Researcher: The target is a coil-containing protein from unclassified Zobellviridae, possibly a single domain: MKMTAEMIREIKDGLLDGIHPLPEELQGCTQALFYEYRHDSKGKTPHYNLSEFDKNGTVSMYQIFMQCPSEYDAALVLVGSWKHWCRITETKWFKPYITKWRQDMDVRNNAIAQSTIFTKALHGDVQASKELTKGTSIRGENKSTGRKPKPTRDVNSSDVDAFMKAGTEAMNEQRKREH

The starting minibinder is: MKKRRYLSARERLAIMKILQKTQSMPPEEALKIVYKIYKKLKKIGQVDYVRGFFKRFLKRYLKQ

Predicted complex (target, then binder):
């Protein structure tokens, strides 16, 4: 499929018409978003909780946060904007949670980087095997973009088709569960 | 918007993950996935949270 001028215009125009991902009653809310503060929410129904697990009909914000590659992406998924996210994370009552969550995200991201190097070594990449032997030398270089790019080599046409199918099915399954 | 539907946070997460994986694909193959997702999100009015992705994708596609 090649992108036409009509498709480009359609996408650009459509990006001007989007609506907020949260229901209107929750837009801009901080405490009212959370089950733990439900007694102070003035009748609003919380969508999230502050624990590590879904419970009481609410989604663990931590679980969503930890599945995002960055805090910025988490902000968009969770509340629709960075500005709204900052209003939440800058509160005194949320600060202990976000401090811990940021640390956990850093640990996760470092583990992913090291797992990538290990996986290349297992597949016979001599350079990756030598880099594992050097371990601390790889970290000491600081320029992680230098010799060993990310494992984009895993993607091929069959992987593309799998992504297309899985994405469509995930959207449909989530829609059915919401109904 | 005629047929508004709010996505759950887990649905928004799943969609974001798929879009991010298309960044490692050749742009013409990625377009099949990206355009289908765009059309579905537009139909239910849920484009805003990934607007930045679509803008970056257009720039990337037009640069090749």
């Amino acid at each position: 499929m090649k992108m036409t001028a009509e498709m480009i215009r359609e996408i650009k125009d459509g990006l001007l018409d989007g609506i907020h991902p949260l229901p209107e009653e929750l837009q801009g809310c901080t405490q009212a978003l959370f089950y733990e503060y439900r007694h102070d929410s003035k009748g609003k129904t919380p969508h999230y909780n502050l624990s590590e697990f879904d419970k009481n009909g609410t989604v663990s914000m931590y679980q969503i946060f930890m599945q995002c590659p960055s805090e910025y992406d988490a902000a968009l998924v969770l509340v629709g904007s960075w500005k709204h996210w900052c209003r939440i994370t800058e509160t005194k009552w949320f600060k202990p949670y976000i401090t811990k969550w940021r640390q956990d995200m850093d640990v996760r991201n470092n583990a992913i980087a090291q797992s990538t190097i290990f996986t290349k070594a297992l597949h016979g990449d001599v350079q990756a095997s030598k880099e594992l032997t050097k371990g601390t030398s790889i970290r000491g270089e600081n320029k992680s973009t230098g010799r060993k790019p990310k494992p984009t080599r895993d993607v091929n046409s069959s992987d593309v088709d799998a992504f297309m199918k899985a994405g469509t099915e995930a959207m449909n399954e989530q829609r059915k569960r919401e109904h | 918007m005629k047929k508004r539907r709010y996505l759950s946070a887990r649905e928004r997460l799943a969609i974001m993950k798929i879009l991010q994986k298309t960044q490692s694909m050749p742009p013409e193959e990625a377009l099949k996935i990206v355009y289908k997702i765009y059309k579905k999100l537009k139909k239910i009015g849920q484009v805003d949270y990934v607007r930045g992705f679509f803008k970056r994708f257009l720039k990337r596609y037009l640069k090749q």

What is the site like?

Modeller: The binder's first helix meets target Tyr48, Asp54, Ile64, Asp73 and Val77. Its second and third cover the target's N-terminal stretch, including Met3, Glu10, Ile11 and Leu15. Every structure and binding outcome here comes from prediction, not measurement.

Researcher: Judge the binder variant with Ile33 to Val and Tyr49 to Arg: does binding drop?

Modeller: Yes, predicted binding drops sharply. Position 33 loses a marginal contact with target Val160. Tyr49 lies against target Leu76, whereas Arg49 meets Gly18 and Ile19 in a different pose.

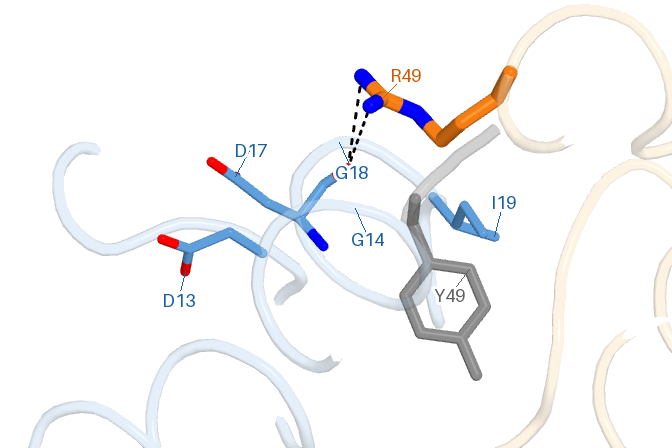
Tyr49 to Arg near target Gly18 and Ile19, overlaid on the new pose, with the old side chain gray, the new orange and target residues blue. Dashes in these pictures mark polar contacts in a single prediction; only those that persist from model to model count as bonds in the text.

Researcher: How does Lys36 to Arg with Tyr49 to Arg rank?

Modeller: Far below the baseline in predicted binding. Neither residue at 36 holds a steady contact. Arg49 again leaves target Leu76, hydrogen-bonding to Asp17's backbone as the pose shifts. A charged group probably replaces the ring poorly against leucine.

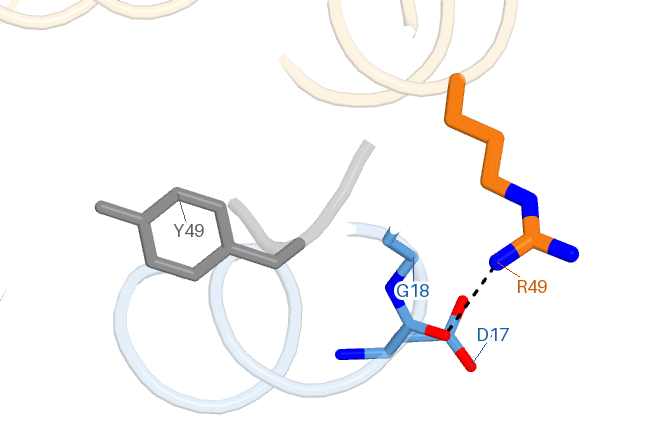
Tyr49 to Arg near target Asp17 and Gly18, overlaid on the new pose.

Researcher: If we make Lys40 to Tyr and Leu41 to Gly, do we lose affinity?

Modeller: Yes, predicted affinity falls steeply, and no reliable pose emerges. Neither original residue steadily touches the target, but glycine may destabilize the second helix.

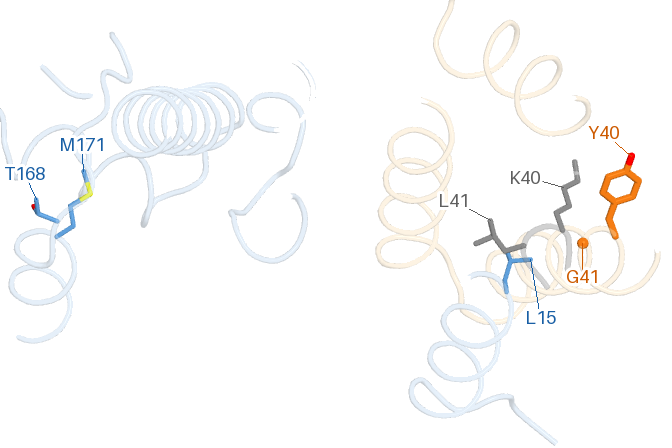
Lys40 to Tyr and Leu41 to Gly, with target Leu15, Thr168 and Met171.

Researcher: Judge Glu11 to Leu with Ile33 to Arg: does binding drop?

Modeller: Yes, heavily in the prediction, leaving the pose uncertain. Glu11 has no stable target contact and Ile33 only grazes target Val160, so the contacts don't explain it.

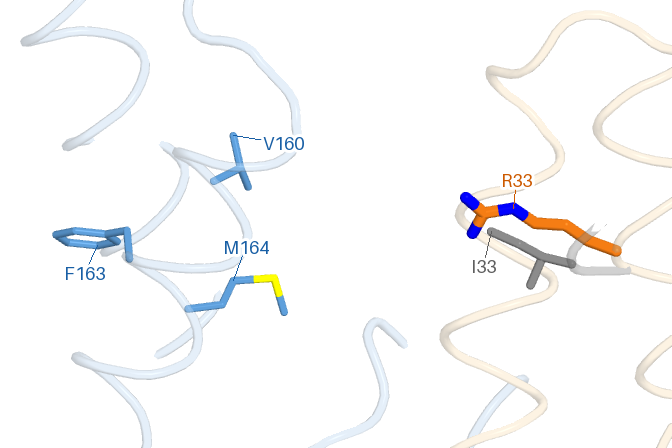
Ile33 to Arg, with target Val160, Phe163 and Met164.

Researcher: Where do Leu7 to Phe, Ala9 to Ile and Phe54 to Leu rank together?

Modeller: Far below the baseline in computed binding, without a dependable pose. Originally, Leu7 brushes target Pro21, Ala9 sits against Tyr48, and Phe54 covers Leu15. Crowding at 9 or lost aromatic surface at 54 could be responsible.

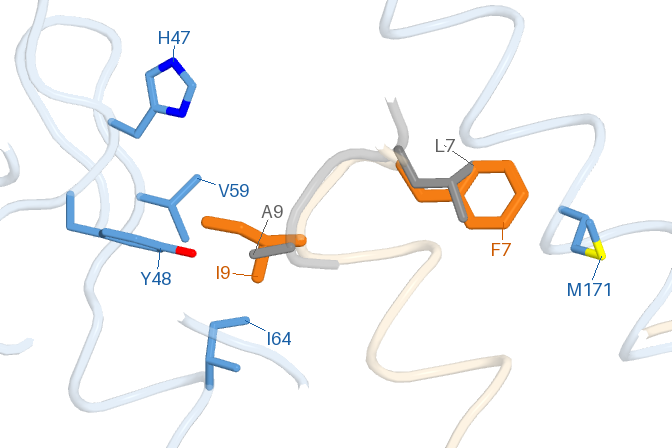
Ala9 to Ile and Leu7 to Phe on the earlier pose, with target Tyr48, Val59 and Ile64.

Researcher: Do Gln20 to Arg, Leu31 to Ala and Ile33 to Val cost affinity?

Modeller: No, we gain predicted affinity, and this becomes the baseline. Arg20 turns a hydrogen bond with target Asp73 into a salt bridge. Ala31 keeps only target Met3 from leucine's broader patch, Val33 meets target Val155, and binder Glu28 gains a backbone hydrogen bond with target Met1. Charge pairing plausibly helps, though no edit is isolated.

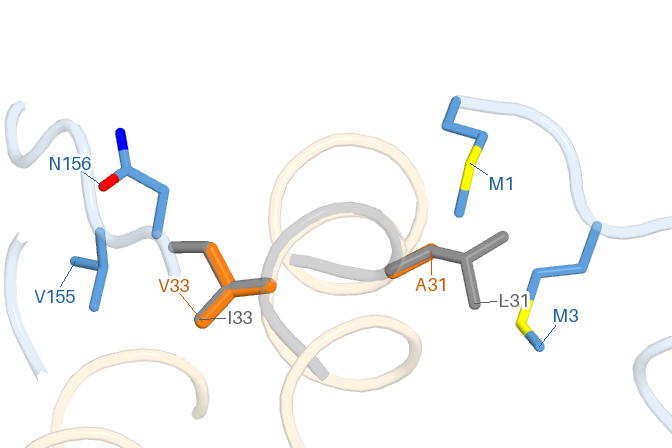
Leu31 to Ala and Ile33 to Val, overlaid on the new pose, with target Met1, Met3 and Val155.

Researcher: Judge Arg12 to Met, Pro26 to Met and Leu62 to Trp: does binding drop?

Modeller: Yes, modelled binding plunges, and the pose is unresolved. Arg12 hydrogen-bonds to target Tyr48 and the backbones of Pro21 and Val77, which methionine's side chain cannot replicate. Tryptophan might also crowd Leu62's spot against target Ile8. Pro26 has no steady contact.

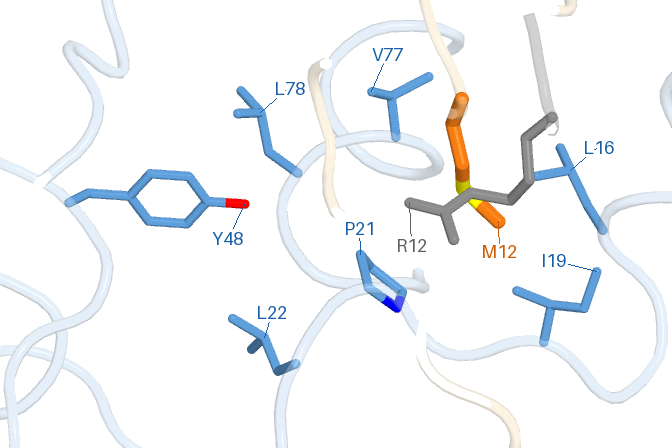
Arg12 to Met, with target Pro21, Tyr48 and Val77.

Researcher: How does Tyr49 to Arg with Leu62 to Asp rank?

Modeller: Far below the baseline, by prediction. The pose shifts, and position 49 trades target Leu76 and Val77 for Pro21 and Pro23. Asp62 forms a salt bridge with target Lys12, which apparently cannot offset the lost hydrophobic contacts, including Leu62's with target Ile8.

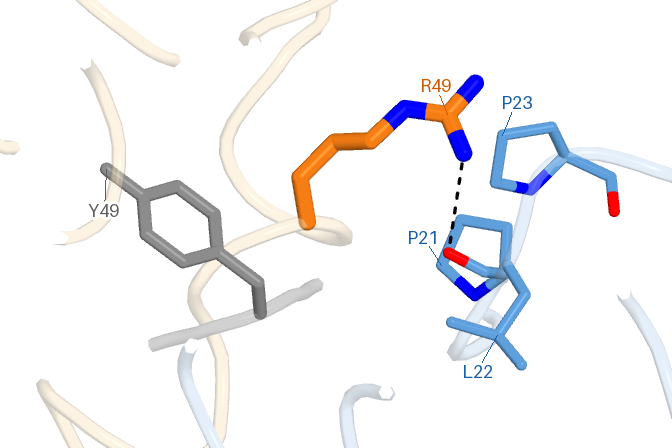
Tyr49 to Arg near target Pro21, Leu22 and Pro23, overlaid on the new pose.

Researcher: If we make Ala9 to Glu and Tyr49 to Arg, do we lose affinity?

Modeller: Yes, the expected loss is large, with no trustworthy pose. Both edits put charge where residues rest on target side chains: Ala9 on Tyr48, and Tyr49 on Leu76 and Val77.

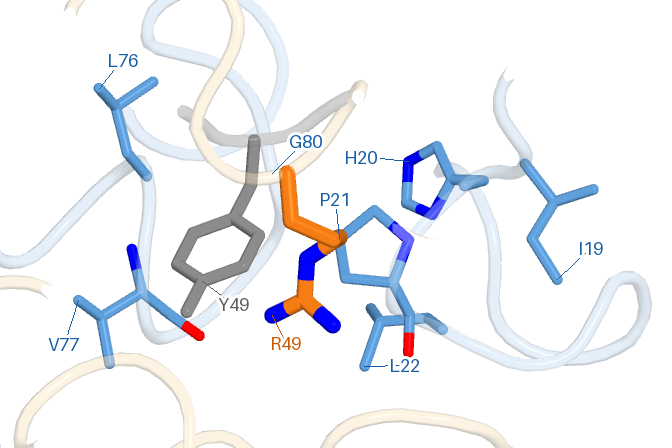
Tyr49 to Arg on the earlier pose, with target Pro21, Leu76 and Val77.

Researcher: Judge Lys36 to Arg with Gly52 to Glu: does binding drop?

Modeller: No, predicted binding climbs, and both edits join the baseline. Position 36 loses a faint contact with target Ser157, and Glu52, unlike glycine, just reaches target Tyr72. That hardly explains the gain; glutamate may stabilize the third helix. Arg36's presence here also points to Arg49 as the problem in their earlier pairing.

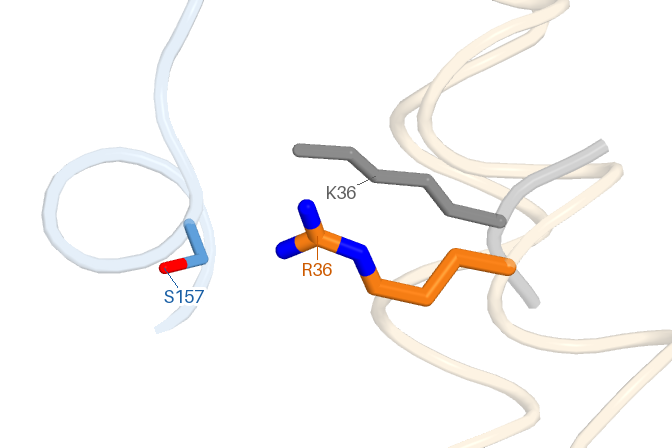
Lys36 to Arg, with target Ser157.

Researcher: Where does Lys32 to Glu with Tyr49 to Arg rank?

Modeller: Far below the baseline in modelled binding, with a changed pose. Position 32 lets go of target Met1, while position 49 abandons target Leu76 and Val77 and only skims Gly18. Arg49 never appears alone, but every variant carrying it fares badly.

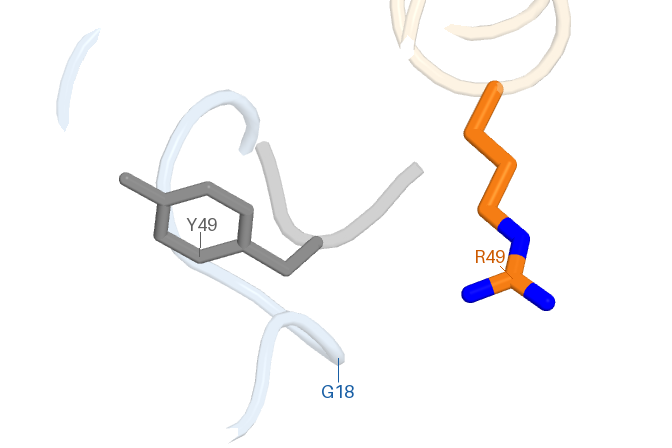
Tyr49 to Arg near target Gly18, overlaid on the new pose.

Researcher: Do Tyr6 to His, Arg10 to Tyr and Val34 to Ala cost affinity?

Modeller: Yes, predicted affinity falls greatly. His6 retains the contacts with target Pro21 through Pro23. Tyr10 spreads onto target Val59, Ala170 and Gln174, but reduces the Asp54 salt bridge to a hydrogen bond and loses Gln63. Position 34 has no steady target contact either way.

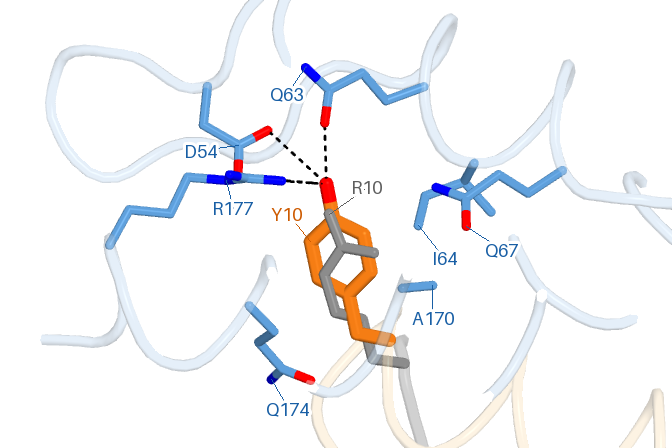
Arg10 to Tyr, with target Asp54, Gln63, Ile64 and Gln174.

Researcher: Judge Pro26 to Lys, Arg51 to Lys and Tyr61 to Ser: does binding drop?

Modeller: Yes, computed binding drops steeply, and no clear pose remains. Arg51 hydrogen-bonds to target Leu15's backbone, which shorter lysine may miss. Tyr61 covers target Met3 and Ile8, a surface serine probably cannot span. Any effect at 26 is likely indirect.

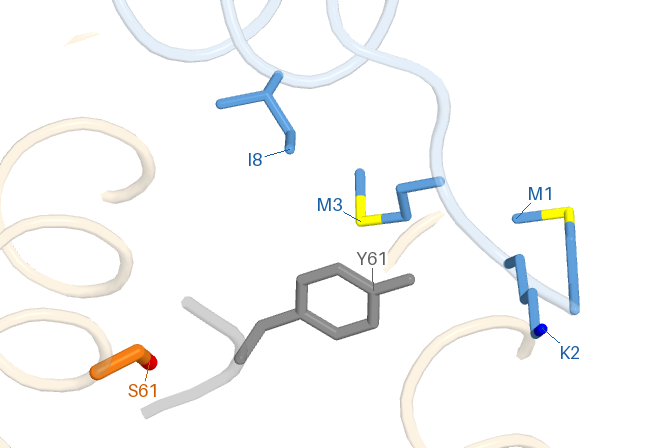
Tyr61 to Ser on the earlier pose, with target Met3 and Ile8.

Researcher: How do Leu13 to Tyr, Glu52 to Ile and Leu62 to Tyr rank together?

Modeller: Far below the baseline in expected binding, without a credible pose. Rings may be too bulky where Leu13 meets target Gln67 and Leu62 meets target Ile8. Isoleucine also favors helices less than Glu52, which merely grazes target Tyr72.

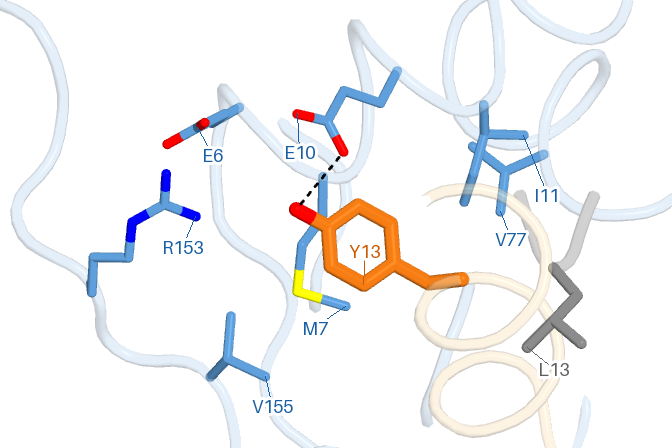
Leu13 to Tyr, with target Met7, Glu10, Ile11 and Val77.

Researcher: If we make just Tyr6 to His and Arg10 to Tyr, do we lose affinity?

Modeller: Yes, predicted affinity falls, though less than with Val34 to Ala included. His6 moves from target Pro21 through Pro23 to Ile19 and His20, and Tyr10 again forfeits the salt bridge with target Asp54. The milder loss suggests Val34 matters, perhaps by supporting the binder's fold.

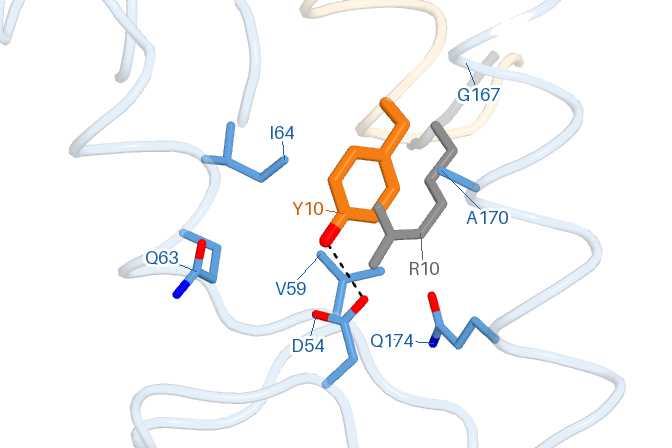
Arg10 to Tyr, with target Asp54, Val59, Ile64 and Gly167.

Researcher: Which design comes out best?

Modeller: The one carrying Gln20 to Arg, Leu31 to Ala, Ile33 to Val, Lys36 to Arg and Gly52 to Glu. Its predicted binding is far better than the start's, with a confidently modelled interface: MKKRRYLSARERLAIMKILRKTQSMPPEEAAKVVYRIYKKLKKIGQVDYVREFFKRFLKRYLKQ

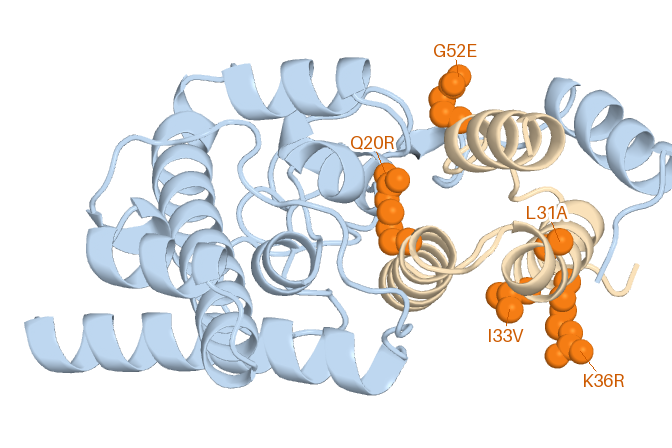
The final complex, with the target pale blue, the binder pale orange and changed side chains as orange spheres.

Researcher: What does this target want from a binder?

Modeller: The predictions favor positive charges facing the target's acids: Arg10 at Asp54, Arg20 at Asp73 and Lys39 at Glu10. Binder Arg12 and Arg51 supply long hydrogen-bond donors to the target's backbone.

They favor aromatic cover too: Tyr49 on target Leu76 and Val77, Tyr6 along Pro21 through Pro23, and Tyr35, Tyr38, Phe54 and Tyr61 over the N-terminal stretch. Alanine suits binder positions 9 and 31, and leucine suits 13 and 62.

Since the edits come in groups, individual preferences remain inferences. The predictions argue against arginine at 49, bulky or charged replacements at 9 and 62, glycine within helices, and trimming Val34, even though it makes no steady target contact.